Side-chain requirements of a minibinder against glycine cleavage system H protein

The surface covered by the binder was a patch of strands and adjoining loops, where exposed valines and a tyrosine lay among negatively charged glutamates. It belonged to the glycine cleavage system H protein of a Gammaproteobacteria bacterium, and the binder was a helical miniprotein of 92 residues. All structures and effects on binding described here were inferred by computation, and none was observed experimentally.

Target sequence: MSAVKFTKDHEWILMQDDGIGVIGITDYAQDQLGELVYVELPEIDKELSGGSDAVVIESVKAAGEVKAPVSGTVVAVNEALADEPEKVNNDPMGDGWFIKMRITDTSELDDLMDEDAYKEYTDDL

Starting binder sequence: SNLEMRYPFYFRLTEAIDRIMASGMSRAEKHRELLRIARMAKNAVEALERYLAELRADAGATREEIEYAETQIVLLKEVHERAKRLAAEVGQ

A model of the two together, with the target as the first chain:
């Protein structure tokens, strides 16, 4: 398992074997959003550009989107979230993952924050 | 409308109910989908009730935040009851 990378919009991506990245939102993000009540997952095989909307989410406070951190194709979705969106709040970096993508251009990961940079970023918020 | 923009989850569930009822789904399929919507609305009401309790305990919470949560609870209870009623009707 490689190191996790983060966006300024509080998405995380963890690269697995075979060029597949697992994507979710951080503990900071789920805490800011409040309890999720709705998750709309994308279709398998959807092609996404980095920064485009991947998942629609709604919480007790607000509606929002999870963006693709990098470009790729959706290869899996966490179907449990359709019935149990609160898994995102309870375990955002584990059971609360949203999608897996086959990554088109791994050089895009170089523009993302590592854990130390992300911690500094959130400390300044 | 302004209400649709202000309460998007309420309108998303309301539109889902309308689509299910207008669809060519079998009665059994409509029944299952309407009960799913009812469950989503009930779960959201419970989440909002917890959030409202937090707001009422928070000296920094605004009247607008509290009223927004209260209104969403009312609206989603109406969705819950509507979805349950329609599920019973299509299940007959």
């Amino acid at each position: 398992m490689s190191a996790v990378k983060f966006t300024k919009d509080h998405e995380w991506i963890l690269m697995q074997d075979d060029g597949i990245g697992v994507i979710g939102i951080t503990d900071y993000a789920q805490d800011q959003l409040g309890e999720l009540v709705y998750v709309e997952l994308p279709e398998i095989d959807k092609e996404l550009s980095g920064g485009s909307d991947a998942v629609v989410i709604e919480s007790v406070k607000a509606a929002g989107e999870v963006k693709a951190p990098v470009s790729g194709t959706v290869v899996a979705v966490n179907e449990a979230l359709a019935d149990e969106p609160e898994k995102v709040n309870n375990d955002p970096m584990g059971d609360g993952w949203f999608i897996k993508m086959r990554i088109t251009d791994t050089s895009e990961l170089d523009d993302l924050m590592d854990e130390d940079a992300y911690k500094e970023y959130t400390d300044d918020l | 409308s302004n209400l649709e923009m202000r309460y998007p989850f309420y309108f998303r569930l309301t539109e889902a109910i309308d689509r299910i009822m207008a669809s060519g789904m079998s009665r059994a399929e409509k029944h299952r989908e309407l009960l799913r919507i009812a469950r989503m609305a009930k779960n959201a009401v419970e989440a909002l009730e917890r959030y409202l309790a937090e707001l009422r305990a928070d000296a920094g919470a605004t009247r607008e935040e509290i009223e927004y949560a209260e209104t969403q609870i009312v609206l989603l209870k109406e969705v819950h009851e509507r979805a349950k009623r329609l599920a019973a009707e299509v299940g007959q």

In the starting model, Phe9 and Arg12 of binder helix 1 sat against the target strands around Tyr38 and Glu58. Helix 2 ran past target Val37 towards the loops bearing Glu35 and Val60, and helix 3 reached the Val60 backbone. Each mutant of the binder was compared with its parent, the best design at that point.

Phenylalanine in place of Arg50, on helix 2, was predicted to impair binding severely. The arginine had formed a salt bridge with target Glu35, whereas the uncharged ring found no lasting partner. This suggested that the acidic edge of the site favored a positive charge.

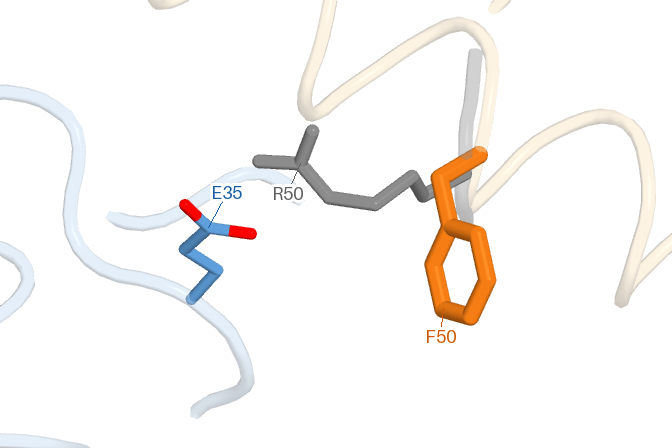
Phenylalanine (new side chain, orange) in place of binder Arg50 (old side chain, gray), with target Glu35 (blue). Each close-up shows one of several predicted models, with close polar atoms joined by dashes; the text goes by what most predictions agree on, which may be fewer bonds.

With tryptophan in place of Phe9, on helix 1, the design ranked far lower. Both rings lay against target Val37, Tyr38 and Glu58, and the backbone hydrogen bond to Glu58 persisted. The contacts therefore did not explain the loss, although the larger ring may have fitted poorly.

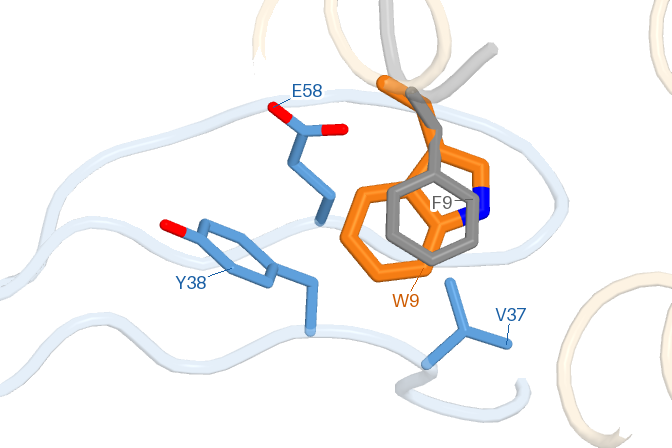
Tryptophan in place of binder Phe9, with target Val37, Tyr38 and Glu58.

Arginine in place of Gln72, on helix 3, strengthened the modelled interaction. It kept the glutamine's hydrogen bond to the target backbone at Val60, added one at Ser59 and formed a salt bridge with Glu58, as suits a long, positively charged donor. Binder Pro8 also settled against the target, while binder Phe9 lost its packing against target Glu58, binder Arg12 its salt bridge to that residue, and binder Met40 its contact with target Tyr38. This mutant became the parent.

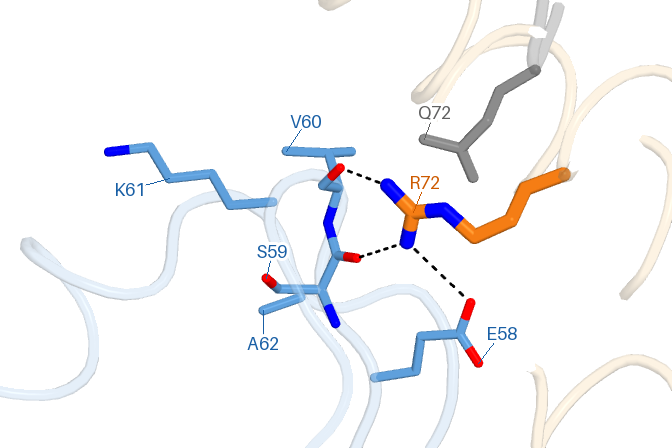
Arginine in place of binder Gln72, with target Glu58, Ser59 and Val60.

Leucine in place of Ala44, on helix 2, ranked far below the new parent. The alanine's methyl group had rested on target Val37, but the leucine mutant could not be placed reliably. Lack of room was a plausible cause, though no dependable structure showed it.

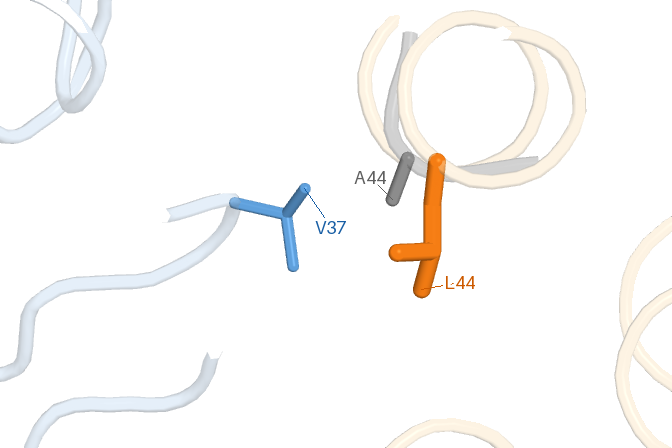
Leucine in place of binder Ala44, with target Val37.

The mutant with tyrosine in place of Phe9 was predicted to bind more weakly. Packing against target Val37 and Tyr38 was preserved, as was the backbone hydrogen bond to Glu58. The added hydroxyl was apparently unwelcome, for reasons the contacts did not reveal.

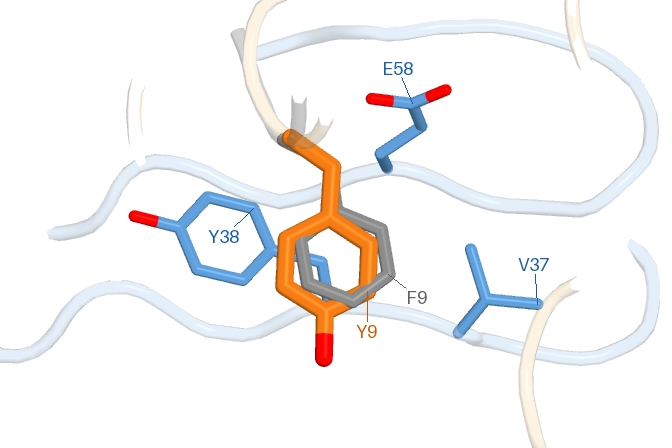
Tyrosine in place of binder Phe9, with target Val37, Tyr38 and Glu58.

Tryptophan in place of Phe9, now in the Arg72 background, made the modelled interaction much weaker. The indole kept the existing contacts of that position and added packing against target Glu58, while binder Pro8 lost touch with target Val56. The extra bulk may have disturbed the seating of helix 1.

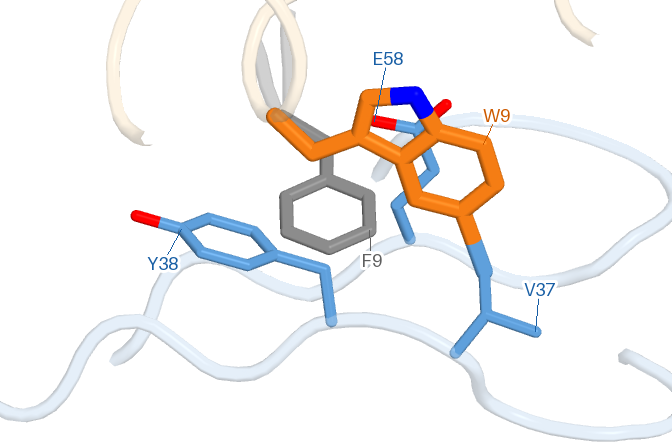
Tryptophan in place of binder Phe9, shown beside target Val37, Tyr38 and Glu58.

Aspartate in place of Phe9 was predicted to be very harmful. The backbone hydrogen bond survived, but packing against target Val37 and Tyr38 disappeared, and a negative charge now lay close to target Glu58. Binder Pro8 and Arg12 also lost some packing. Repulsion and the loss of nonpolar contact probably both contributed.

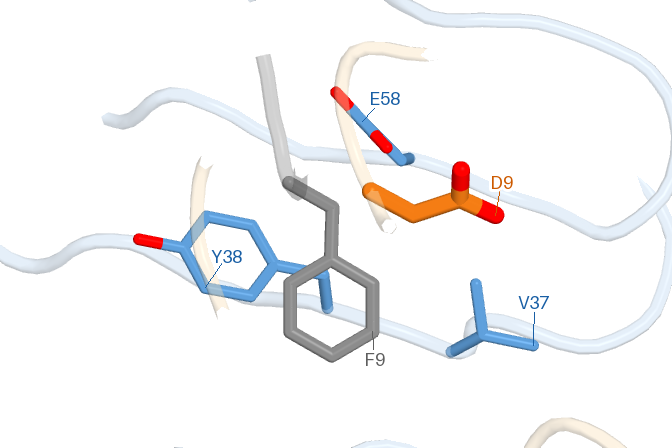
Aspartate in place of binder Phe9, with target Val37, Tyr38 and Glu58.

Proline in place of Arg72 lowered the ranking. The salt bridge to target Glu58 and the hydrogen bonds to the backbone of Ser59 and Val60 were lost, and proline, which has neither a charge nor a hydrogen to donate, made no stable contact instead.

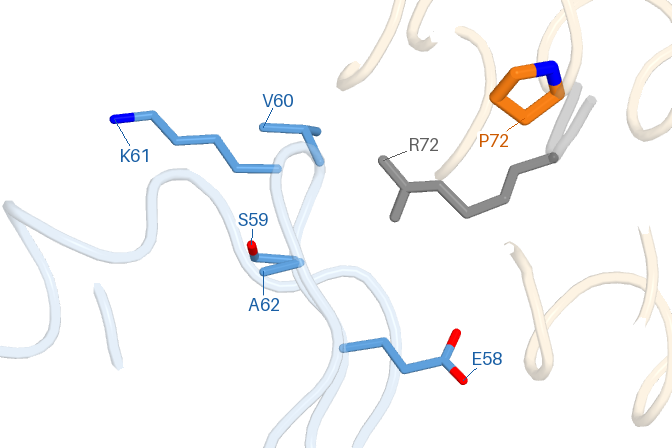
Proline in place of binder Arg72, with target Glu58, Ser59 and Val60.

Valine in place of Phe9 was predicted to impair binding. It touched target Tyr38 and Glu58 and retained the backbone hydrogen bond, but no longer reached Val37. A short, branched side chain, which is also less at home in a helix, seemed a poor substitute for a flat ring.

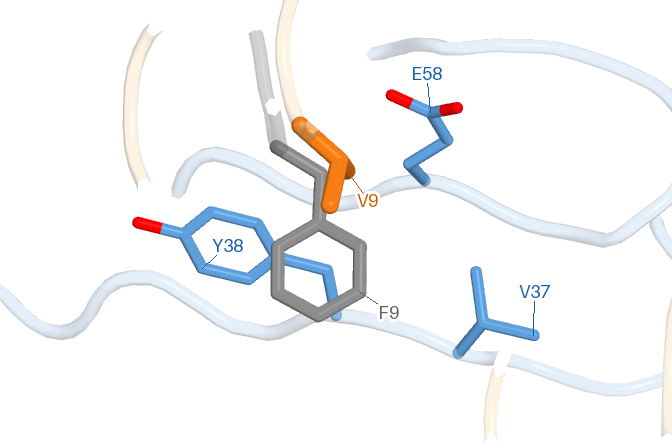
Valine in place of binder Phe9, with target Val37, Tyr38 and Glu58.

With valine in place of Tyr51, on helix 2, the design was predicted to bind far more weakly. The tyrosine had covered both Val60 and Lys61 of the target loop, and valine reached only Val60. An aromatic ring can lie along the aliphatic stem of a lysine, and that broader coverage probably mattered.

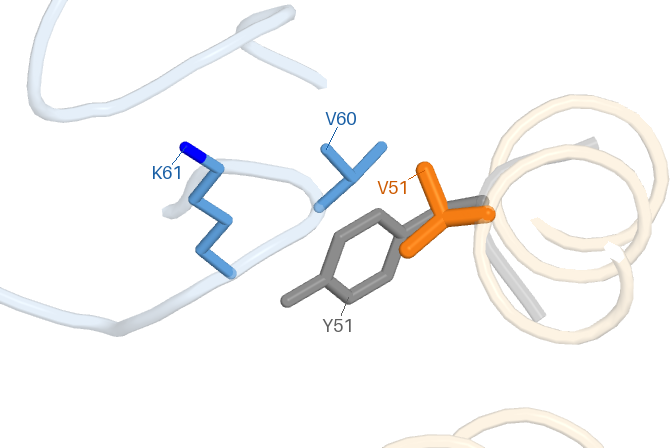
Valine in place of binder Tyr51, with target Val60 and Lys61.

Tyrosine in place of Arg39, also on helix 2, was predicted to be harmless, with no clear benefit. Neither side chain held a persistent contact with the target in this background, which was consistent with the result. The parent kept its arginine.

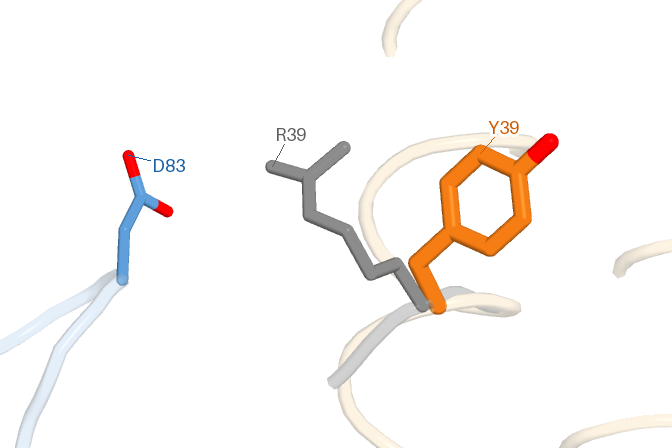
Tyrosine in place of binder Arg39, with target Asp83.

Glutamate in place of Arg72 greatly weakened the modelled interaction. The salt bridge and the hydrogen bonds to the target backbone gave way to a glancing contact with target Val60. The penalty exceeded that for proline, plausibly because an acid now occupied a position that had paired with target Glu58.

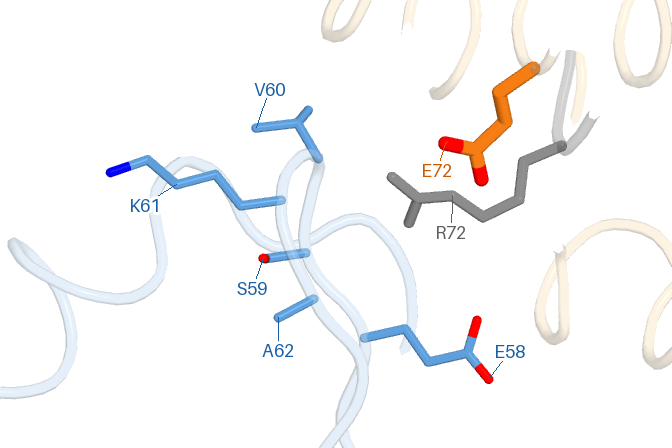
Glutamate in place of binder Arg72, with target Glu58, Ser59 and Val60.

Histidine in place of Phe9 ranked about level with the parent and was not carried forward. It kept the packing against target Tyr38 and the backbone hydrogen bond to Glu58, but gave up Val37. Losing target Val37 was thus unlikely to explain the valine result alone, and the series pointed instead to a preference for a flat ring no larger than phenylalanine's.

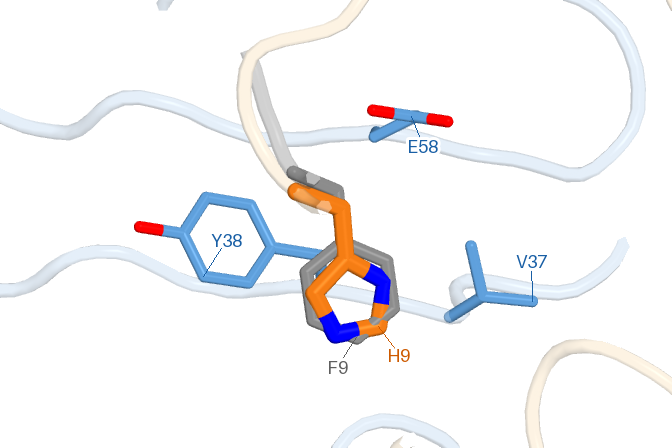
Histidine in place of binder Phe9, with target Val37, Tyr38 and Glu58.

Leucine in place of Arg72 was predicted to be harmful. It replaced none of the polar bonds to target Glu58, Ser59 and Val60, and binder Pro8 lost its packing, although binder Phe9 and Arg12 regained their earlier contacts with target Glu58. Since leucine suits a helix well, the cost seemed to lie in removing the arginine's interactions.

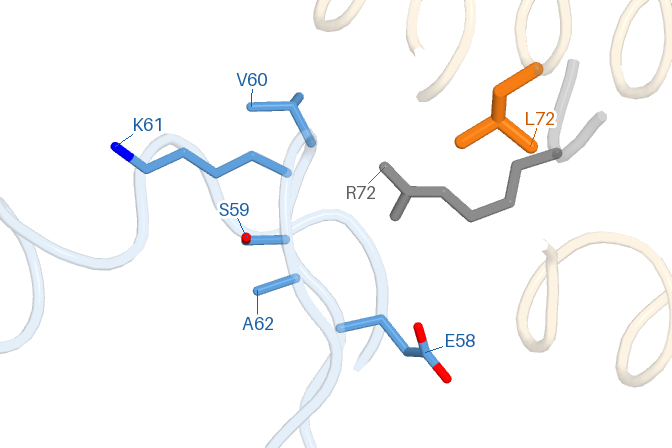
Leucine in place of binder Arg72, with target Glu58, Ser59 and Val60.

Tryptophan in place of Ala44 ranked far lower. Where alanine had touched only target Val37, the indole also reached Tyr38 and Glu58, but binder Pro8 came away from target Val56, Glu58 and Ala63. Together with the leucine result, this suggested that bulk here prevented a close approach, whatever contacts it added locally.

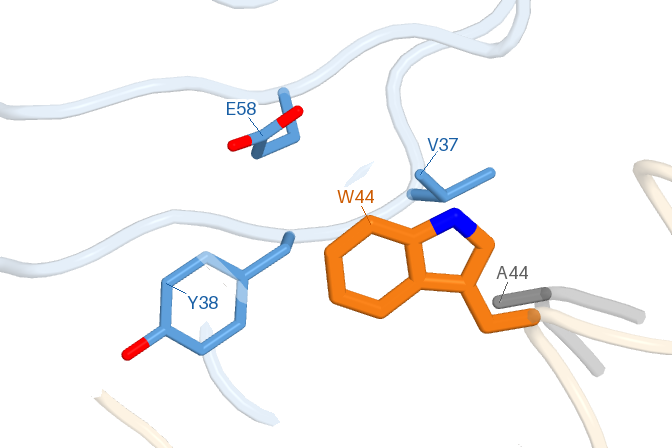
Tryptophan in place of binder Ala44, with target Val37, Tyr38 and Glu58.

Arginine in place of Met40, on helix 2, was predicted to improve binding. In the parent, methionine had only grazed Ala82, in a target helix, whereas arginine donated a hydrogen bond to its backbone. Binder Pro8 also gained contact with target Tyr38. The new polar anchor was a likely source of the gain, and this mutant became the parent.

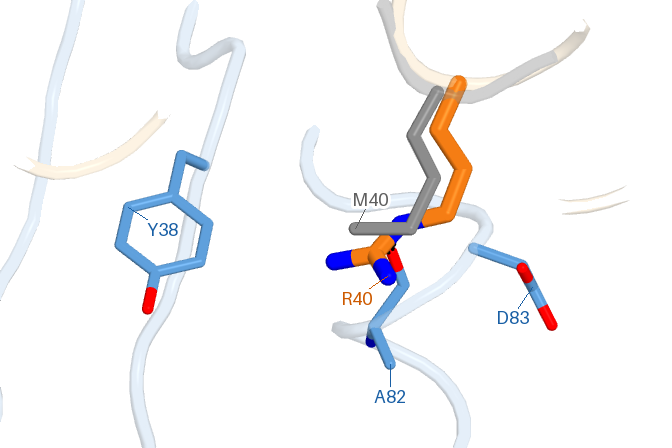
Arginine in place of binder Met40, with target Tyr38, Ala82 and Asp83.

With isoleucine in place of Pro8, on helix 1, the design was predicted to bind more tightly. Isoleucine retained the packing against target Tyr38, Val56 and Glu58 and gave up Ala63, while binder Met5 came to rest on target Val56 and Ala63. Wider nonpolar coverage may have been responsible, or the removal of a proline from the helix. The mutation was kept in the new parent.

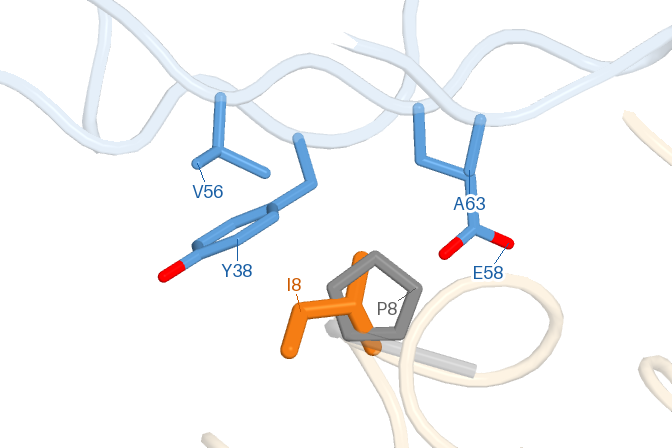
Isoleucine in place of binder Pro8, with target Tyr38, Val56, Glu58 and Ala63.

Tryptophan in place of Tyr68, on helix 3, left the modelled interaction essentially unchanged. The tyrosine had only brushed target Lys61, Ala62 and Ala63, and tryptophan lay more fully against Lys61 and Ala62. The contacts did not show why this brought no advantage, and the tyrosine was retained.

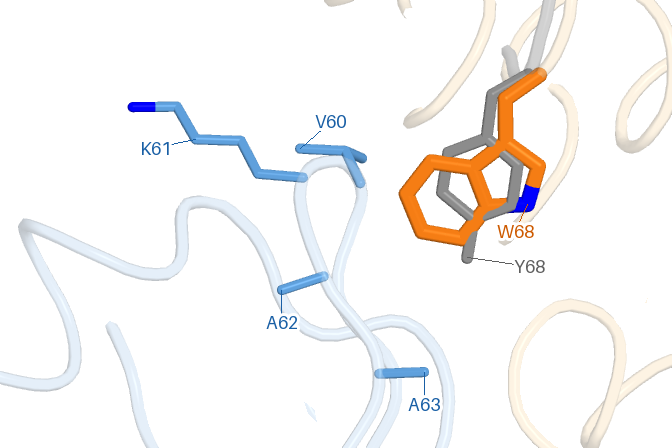
Tryptophan in place of binder Tyr68, with target Lys61, Ala62 and Ala63.

The best design overall carried arginine in place of Gln72, arginine in place of Met40 and isoleucine in place of Pro8. It ranked far higher than the starting design, and its interface was predicted with confidence.

Final binder sequence: SNLEMRYIFYFRLTEAIDRIMASGMSRAEKHRELLRIARRAKNAVEALERYLAELRADAGATREEIEYAETRIVLLKEVHERAKRLAAEVGQ

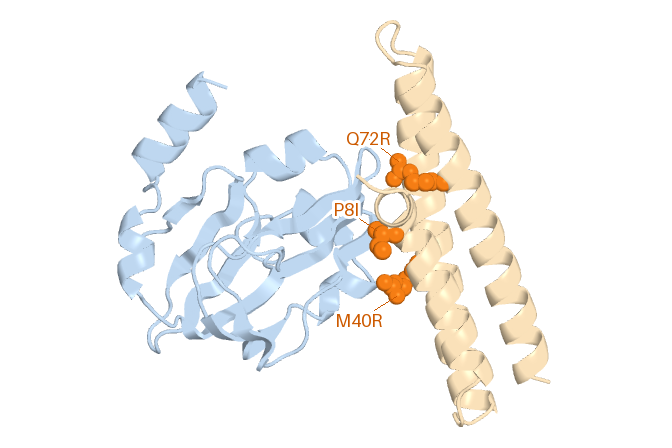
The final complex, with the target in pale blue, the binder in pale orange and the side chains that differ from the start as orange spheres.

Taken together, the predictions favored a closely fitted nonpolar center bordered by arginines. Over target Val37, Tyr38 and Val56, the preferred binder residues were isoleucine at position 8, a compact ring (phenylalanine or histidine) at 9 and a small alanine at 44, while binder Tyr51 covered target Val60 and Lys61. Around these, binder Arg50 paired with target Glu35, binder Arg72 engaged target Glu58 and the adjacent backbone, and binder Arg40 reached the backbone of target Ala82. The final model also showed salt bridges from binder Arg12 to target Glu40 and from binder Arg36 and Arg39 to target Asp83, but their value was not isolated, and Arg39 had been replaceable in an earlier parent.

The predictions disfavored bulk at binder position 44, an enlarged ring or a non-aromatic side chain at 9, a short one at 51, and loss of the arginine at 50 or 72. Acids near target Glu58 were strongly penalized, and added contact alone was no assurance of tighter predicted binding.